User: The target is a dioxygenase from Pseudomonadota: MLAYTMVGTKDLARALRFYTPLFNAMGLDICWQDDSCVSFGDPDDVNVPQYFVGYPFDGHEATVGNGTMTAFQFADIKEVDTLHHLALESGGSDEGAPGFRPQYGDGFYAAYVRDPDGNKLAFVVYPHRVKL

The starting design is a 77-residue minibinder: SAEEELKVIKRIQRRMERRLNRFIFYYKDMAKDTKDKKEKEKAEKKIEMLKEQLKQAKKIFAKMKKKIRAKIRKENQ

A model of the two together, with the target as the first chain:
């Protein structure tokens, strides 16, 4: 399925102050690191997608893709609450407090943040893939 | 329950701290083993940054746990 995703940053050191504790709290490690980007994933499991954050390849300033979002899945709503709080305290901004979203199906529970560059993240419990 | 919330917060904190400490040890070993002055300085800067991140994360989790422990005491009245 996905091999990796990437988001841009204007300041990689600032981005890593947000992402490193957050992904380590999710049980993910740095897989790739150089002067222009860092990735998080599982270095021992190629089936775990990587999340890249870095400077754009073309050398221009990073922008947020309007309407893009990366959602991370959990089994327990208490993990969503904890990670949302950690993200806010690590330099993120609130884009939706933890709560059930019944319009997306029974048991769907989500919280939303933006990273320091404005990239949108979600933490979700997504227990059912319901057909309409 | 607030007791289950506290268990989850503790588990997440332990997982995060273990991984942050692993990176600190990795860069300490790299800084000790390298002969390249520039690479040594880069590793030492990363160690300092990771130690500050660990310190801040401990403060964040301490505040979370304090609030939850107060909630447990209230529920046990």
């Amino acid at each position: 399925m996905l091999a990796y995703t990437m988001v841009g940053t204007k300041d990689l050191a600032r981005a890593l102050r947000f992402y490193t504790p957050l992904f380590n709290a999710m049980g993910l490690d740095i897989c790739w690191q150089d002067d222009s980007c860092v990735s998080f994933g599982d270095p021992d499991d190629v089936n775990v997608p990587q999340y890249f954050v870095g400077y754009p390849f073309d050398g221009h300033e990073a922008t947020v893709g309007n309407g893009t979002m990366t959602a991370f899945q959990f089994a327990d709503i208490k993990e969503v609450d904890t990670l949302h709080h950690l993200a806010l305290e690590s330099g993120g901004s609130d884009e939706g407090a933890p709560g059930f979203r019944p319009q997306y199906g029974d048991g769907f529970y989500a919280a939303y943040v933006r990273d320091p560059d404005g990239n949108k993240l979600a933490f979700v419990v997504y227990p059912h893939r319901v057909k309409l | 329950s607030a007791e289950e919330e506290l268990k989850v917060i503790k588990r997440i904190q332990r997982r995060m701290e273990r991984r942050l400490n692993r990176f600190i040890f990795y860069y300490k070993d790299m800084a000790k083993d390298t002969k390249d002055k520039k690479e040594k300085e880069k590793a030492e800067k990363k160690i300092e940054m990771l130690k500050e991140q660990l310190k801040q994360a401990k403060k964040i989790f301490a505040k979370m746990k304090k609030k939850i422990r107060a909630k447990i005491r209230k529920e046990n009245q």

How does it sit?

Advisor: All structures and binding effects here are predictions, not measurements. The binder's first helix runs from target Lys78 past Ala25 to Asp29, while its second rests against target His85, Leu86 and Glu89.

User: Round 1 tries Met16→Gly, Glu48→Val and Lys63→Arg in the binder. Only Met16 has steady contacts, with target Pro21, Asn24 and Ala25.

Advisor: Predicted affinity falls, and no reliable pose emerges. Glycine removes packing and can loosen a helix, but any of the mutations could be responsible.

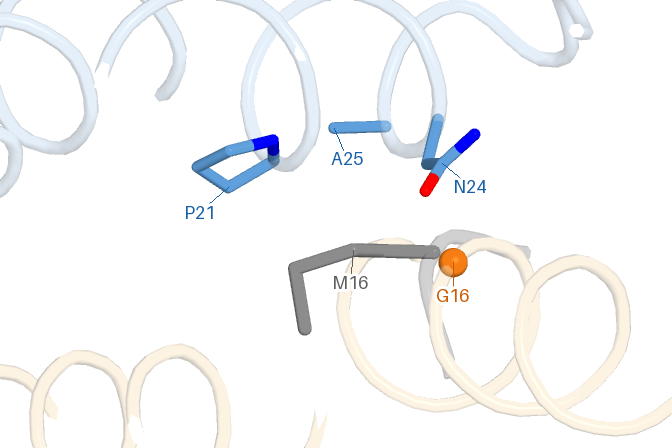
Met16→Gly beside target Pro21, Asn24 and Ala25, with the old side chain gray, the new orange and the target blue. These views use one predicted model apiece and draw its polar contacts as dashes; the discussion ignores those that don't recur across predictions.

User: Round 2 combines Arg22→Gln, Met49→Gln and Met64→Leu. Arg22 pairs with target Asp29, Met49 has no steady partner, and Met64 lies against target Thr82, His85 and Leu86.

Advisor: By the model, this variant is less likely to bind. Its placement is uncertain, so contacts cannot explain why. The starting design stays.

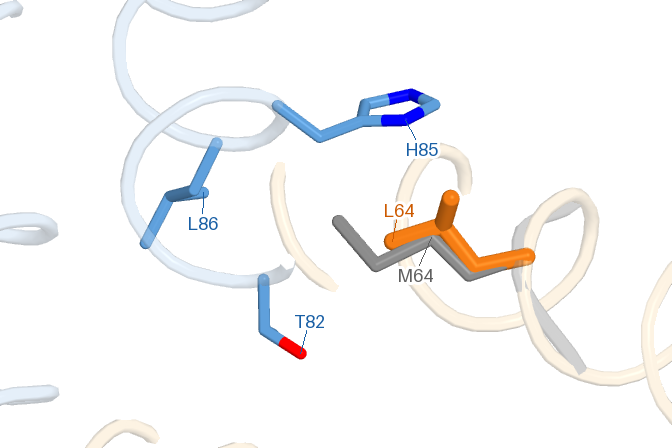
Met64→Leu overlaid near target Thr82, His85 and Leu86.

User: Round 3 joins Met16→Gly with Phe23→Arg and Ala57→Leu. Met16 covers target Pro21, Asn24 and Ala25, Phe23 touches target Asp29 and Ile30, and Ala57 has no steady contact.

Advisor: Predicted affinity rises sharply, making this the working design. The binder shifts: Arg23 forms a salt bridge with target Asp29, Leu57 packs against target Pro21 and Asn24, and Arg11 reaches target Asp76. Leucine may take over the space methionine vacates, though no mutation is isolated.

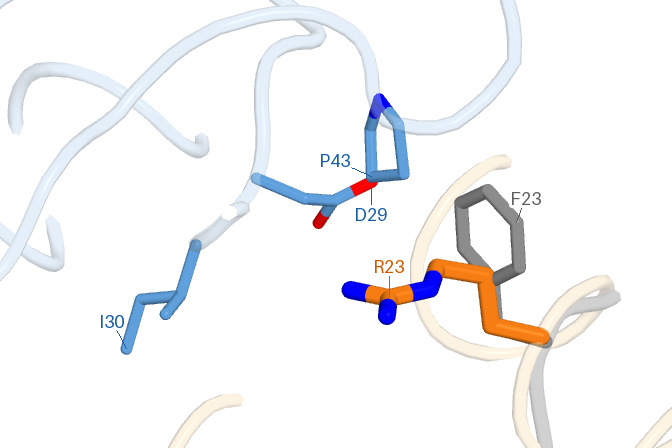
Phe23→Arg overlaid near target Asp29, Ile30 and Pro43.

User: Round 4 is Arg15→Tyr. The arginine hydrogen-bonds to target Ala25's backbone, touches target Met26 and pairs with target Glu79.

Advisor: Predicted affinity hardly moves, so arginine stays. Tyrosine lies against target Met26 and Gly27 while binder Arg11 picks up target Glu79, which may compensate.

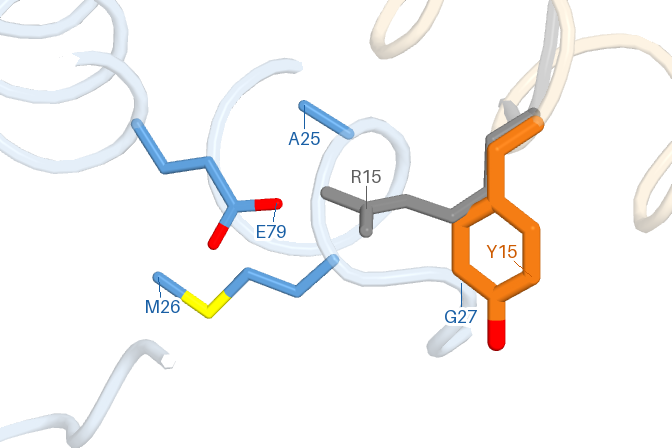
Arg15→Tyr with target Ala25, Met26, Gly27 and Glu79.

User: And Arg15→Val in round 5, replacing the same contacts?

Advisor: That is computed to be unfavorable. Valine only grazes target residues 24 to 27, suggesting this position needs the reach of arginine or tyrosine.

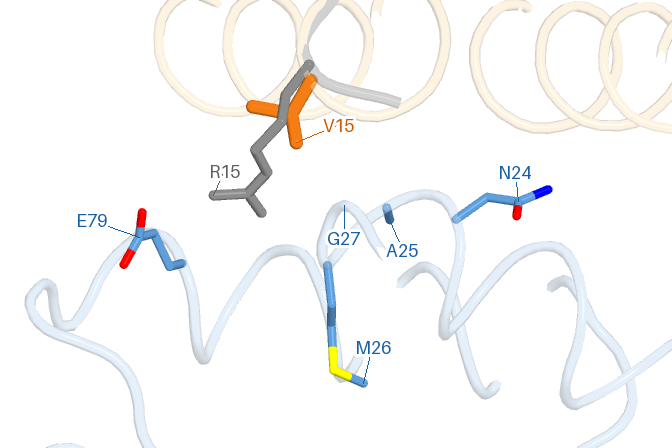
Arg15→Val with target Asn24 through Gly27 and Glu79.

User: Round 6 is Met64→Asn. The methionine now rests on target His85, Leu86 and Glu89.

Advisor: Predicted affinity falls steeply, with no dependable pose. A short polar amide probably cannot replace methionine's greasy contact with that helix.

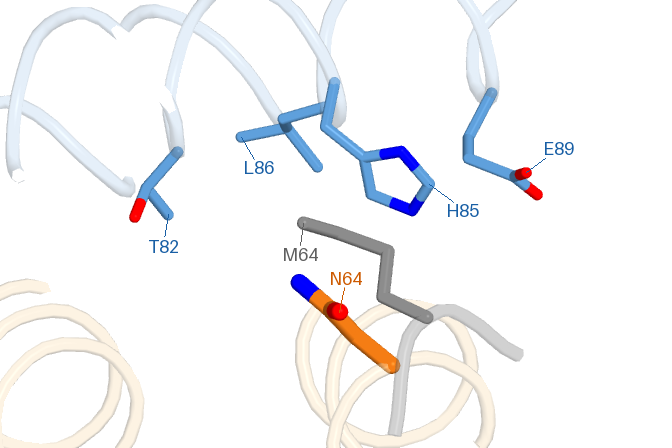
Met64→Asn near target Thr82, His85, Leu86 and Glu89.

User: In round 7, Leu20→Lys changes a residue lying against target Asn24.

Advisor: The model makes this less likely to bind. Lysine pairs with target Asp29, but binder Gln53 loses its hydrogen bond to target Asn24, and Phe61 leaves target Ala25. An exposed salt bridge apparently cannot repay the disturbed packing.

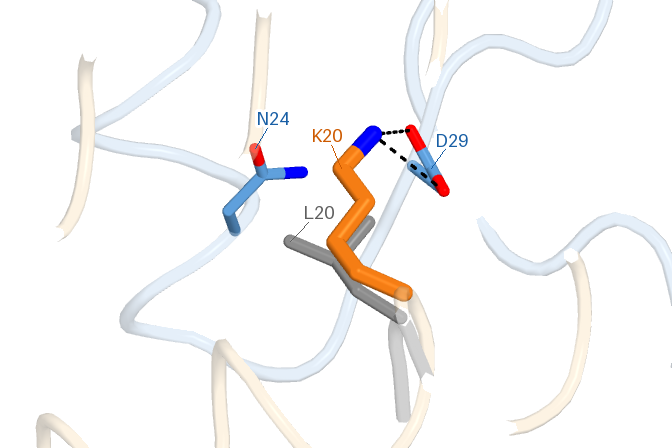
Leu20→Lys with target Asn24 and Asp29.

User: Round 8 tries Arg19→Tyr. Arg19 hydrogen-bonds to target Gly27's backbone and pairs with target Asp29 and Asp42.

Advisor: Predicted affinity falls. Tyrosine lies along target Gly27, Leu28 and Asp29 without those bonds. This acidic patch likely prefers a positive charge.

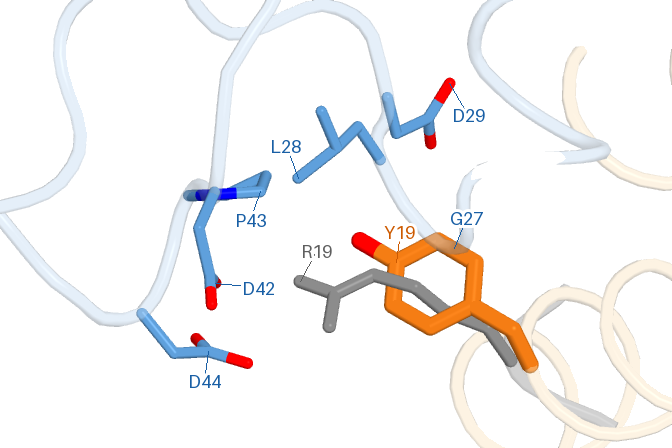
Arg19→Tyr with target Gly27 through Asp29 and Asp42 through Asp44.

User: Round 9 groups Arg19→Tyr with Leu57→Tyr, Ile60→Phe and Met64→Gln. Besides Arg19's bonds, Leu57 touches target Pro21 and Asn24, Ile60 target Pro21, and Met64 target His85, Leu86 and Glu89.

Advisor: The set is computed to be strongly unfavorable. The binder shifts, Phe60 occupies Met64's former patch, and Gln64 hydrogen-bonds to target His85. Lost charge, added bulk and a polar residue at 64 could all contribute.

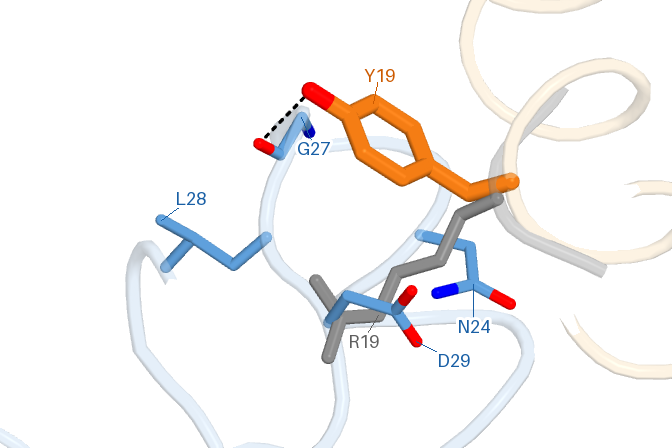
Arg19→Tyr overlaid near target Asn24, Gly27, Leu28 and Asp29.

User: Round 10 brings Arg22→Gln, Arg23→Phe and Lys63→Arg. Arg22 now lacks a steady partner, Arg23 pairs with target Asp29, and Lys63 with target Glu89.

Advisor: Predicted affinity is about level, so none is kept. Phe23 touches target Asp29 and Pro43, Arg63 holds target Glu89, and binder Lys46 takes up target Asp29. Arg23's salt bridge thus seems replaceable.

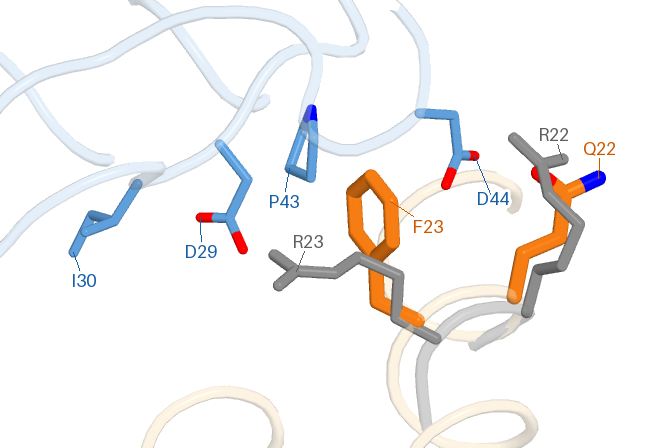
Arg23→Phe and Arg22→Gln near target Asp29, Ile30, Pro43 and Asp44.

User: What about Met64→His in round 11, against target His85, Leu86 and Glu89?

Advisor: It is far less likely to bind, by the model. Histidine hydrogen-bonds to target His85 but gives up the other two, and binder Leu57 and Ile60 leave target Pro21. As with asparagine, polarity seems a poor substitute for hydrophobic packing.

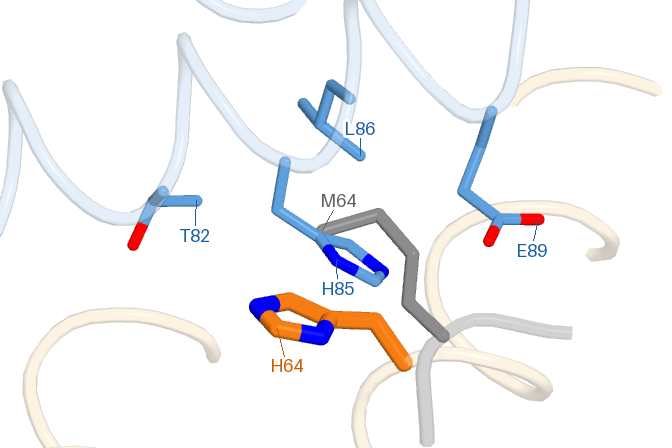
Met64→His with target Thr82, His85, Leu86 and Glu89.

User: Round 12 is Leu57→Trp, where leucine meets target Pro21 and Asn24.

Advisor: Predicted affinity falls. Tryptophan reaches target Pro21, Ala25 and Leu86, but binder Leu20 and Gln53 both lose target Asn24. The large ring may push its neighbors away.

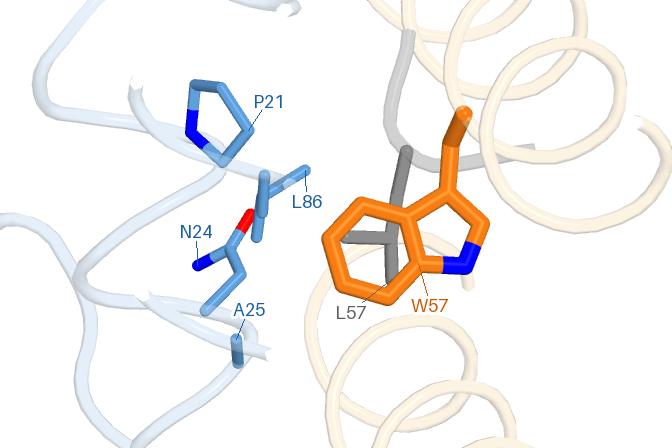
Leu57→Trp with target Pro21, Asn24, Ala25 and Leu86.

User: Round 13 makes Val8→Ser. The valine leans on target Lys78.

Advisor: This is computed to be favorable and joins the working design. Serine keeps that contact and hydrogen-bonds to target Lys78's backbone and Thr82, while binder Ile9 settles against target Thr82. A small hydroxyl plausibly suits this polar edge.

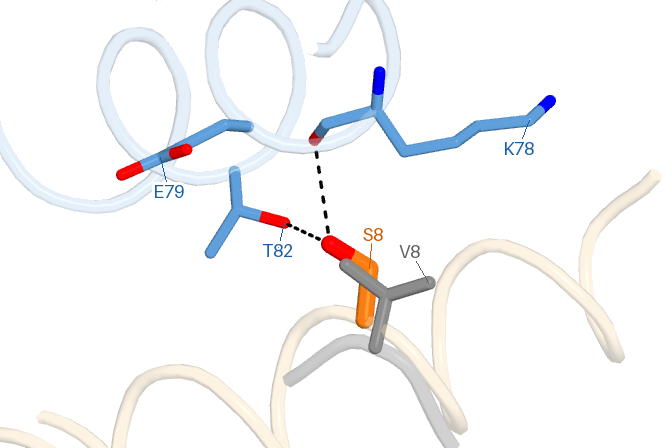
Val8→Ser with target Lys78, Glu79 and Thr82.

User: Round 14 is Phe61→Lys. The ring sits against target Ala25 and Leu86.

Advisor: Predicted affinity drops sharply, and the binder has no clear placement. Putting a charge against two nonpolar side chains is the likely cost.

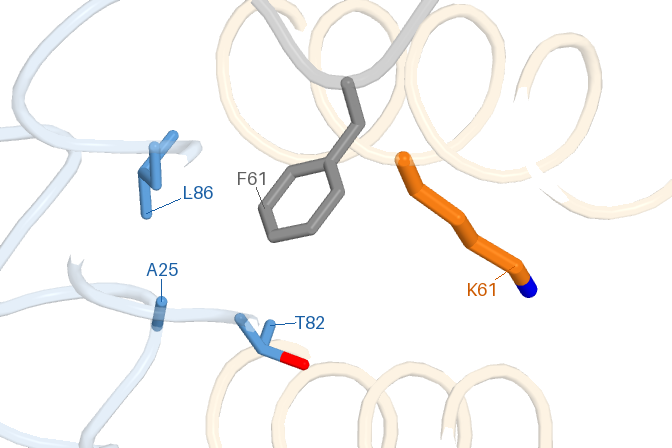
Phe61→Lys near target Ala25, Thr82 and Leu86.

User: Round 15 tries Ile12→Leu, Arg15→Leu, Arg23→His and Gln53→Arg. On the target, Ile12 touches Ala25, Glu79 and Thr82; Arg15 holds Ala25 through Gly27 and Glu79; Arg23 meets Asp29 and Pro43; and Gln53 contacts Thr20 and Asn24.

Advisor: By the model, binding becomes much less likely. No trustworthy pose remains, and with so many contacts changed together, the cause is unresolved.

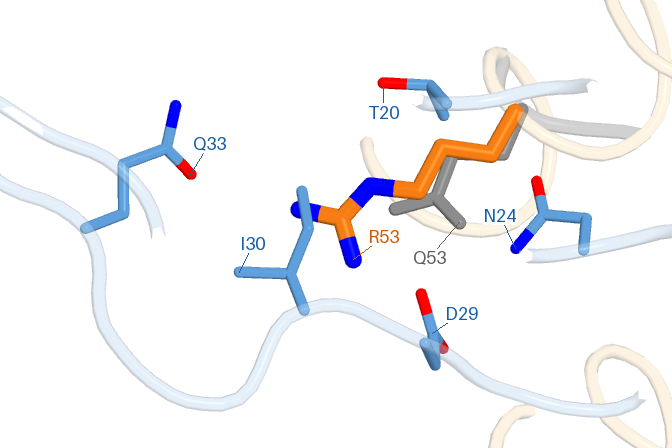
Gln53→Arg overlaid near target Thr20, Asn24, Asp29, Ile30 and Gln33.

User: Round 16 combines Arg19→Lys, Met49→Gln, Leu50→Lys and Met64→Leu. On the target, Arg19 holds Gly27, Asp42 and Asp44; Met49 brushes Gln33; Leu50 brushes Asp29; and Met64 covers Thr82, His85, Leu86 and Glu89.

Advisor: Predicted affinity rises, and all four enter the working design. Gln49 hydrogen-bonds to target Gln33, Lys50 pairs with target Asp29, and Leu64 retains most of methionine's packing. Lys19 just touches target Gly27, Arg23 takes over target Asp44, and Ser8 loses its hydrogen bonds. Turning glancing contacts into polar pairs may explain the gain, but the credit cannot be divided.

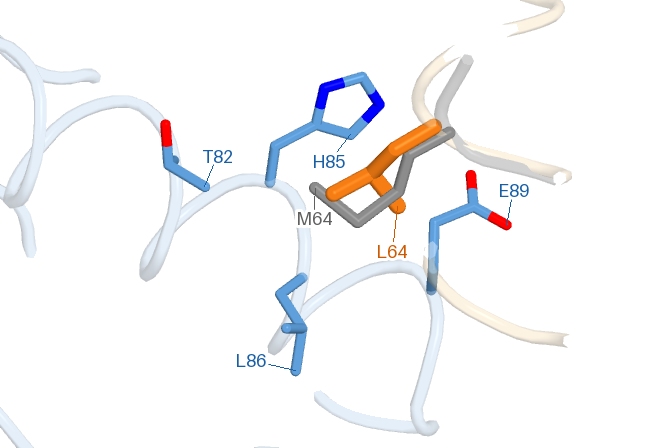
Met64→Leu with target Thr82, His85, Leu86 and Glu89.

User: Round 17 makes Glu4→Lys, Arg15→Glu, Arg23→Lys and Leu64→Phe. On the target, Glu4 grazes Lys78; Arg15 holds Ala25 through Gly27 and Glu79; Arg23 pairs with Asp44; and Leu64 covers His85, Leu86 and Glu89.

Advisor: The combination is computed to be highly unfavorable, with no convincing pose. Glu15 could repel target Glu79, Lys4 could repel target Lys78, and Phe64 might be too bulky; none is tested alone.

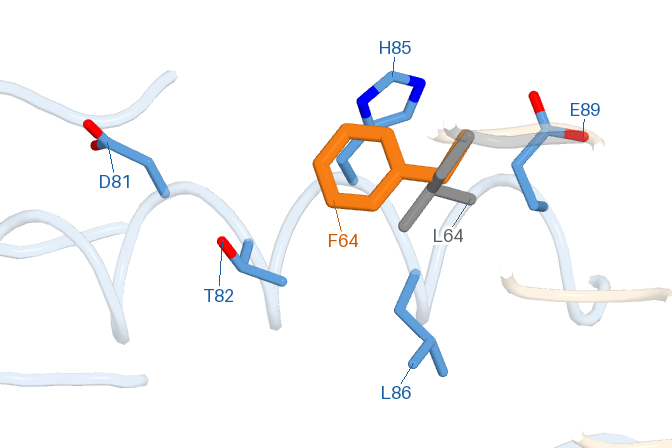
Leu64→Phe overlaid near target Asp81, Thr82, His85, Leu86 and Glu89.

User: Round 18 tests Lys63→Arg alone. The lysine now scarcely reaches target Glu89.

Advisor: Predicted affinity is essentially unchanged, so lysine stays. Arginine adds a salt bridge and a backbone hydrogen bond to target Glu89, perhaps too exposed to water to matter.

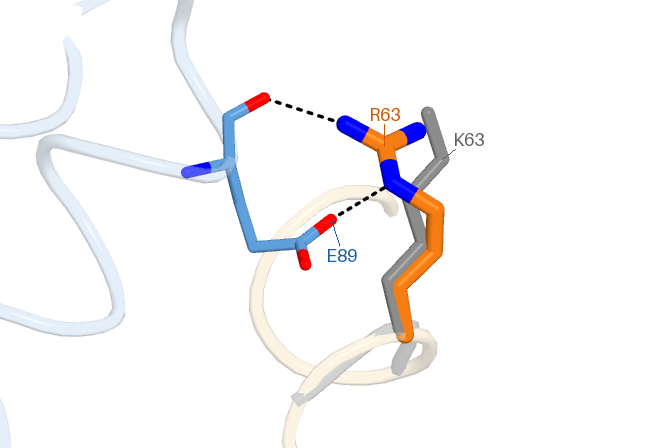
Lys63→Arg with target Glu89.

User: Round 19 tries Ile9→Gln, Leu20→Gln, Phe61→Ile and Ile68→Thr. Ile9 touches target Thr82, Leu20 target Asn24, and Phe61 target Ala25 and Leu86; Ile68 has no steady contact.

Advisor: This one is less likely to bind, by the model. Gln9 keeps target Thr82 and Gln20 hydrogen-bonds to target Asp29, but Ile61 hardly reaches target Leu86 and Leu57 leaves target Pro21. Thinner central packing probably outweighs the polar gains, including Ser8's restored hydrogen bonds.

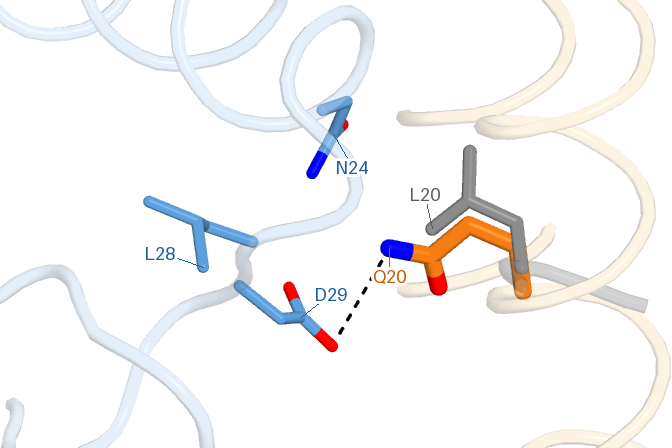
Leu20→Gln with target Asn24, Leu28 and Asp29.

User: Which design is best overall?

Advisor: The working design from round 16, which also carries the mutations of rounds 3 and 13: SAEEELKSIKRIQRRGERKLNRRIFYYKDMAKDTKDKKEKEKAEKKIEQKKEQLKQLKKIFAKLKKKIRAKIRKENQ

Its predicted affinity is far above the starting design's, and its interface is modelled with confidence.

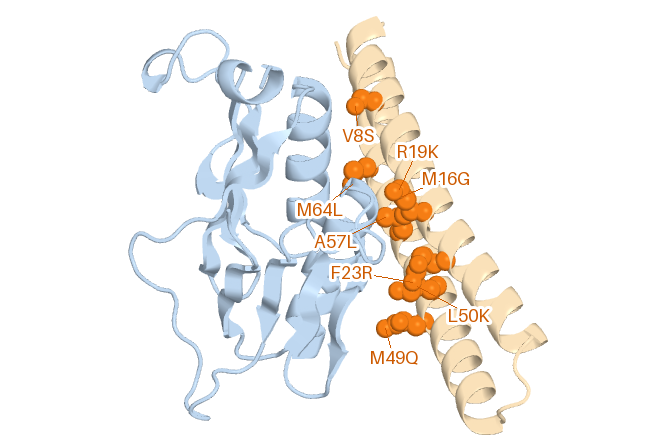
The final complex, with the target pale blue, the binder pale orange and side chains that differ from the start as orange spheres.

User: What does this target want from a binder?

Advisor: The predictions favor a hydrophobic center: binder Ile12, Leu20, Leu57, Phe61 and leucine or methionine at 64, covering target Pro21, Asn24, Ala25, Thr82, His85 and Leu86. Glycine at 16 accompanies Leu57, though their separate effects are unknown.

Around that center, they favor a long arginine or tyrosine at 15, a small serine at 8, and positive residues such as Lys19, Arg23 and Lys50 near the target's acidic Asp29, Asp42 and Asp44. Binder Gln49 and Gln53 supply hydrogen bonds to target Gln33 and Asn24.

They disfavor polar residues at 64, lysine at 20 or 61, tryptophan at 57, valine at 15 and tyrosine at 19. A new hydrogen bond or salt bridge is not expected to help when it costs central packing.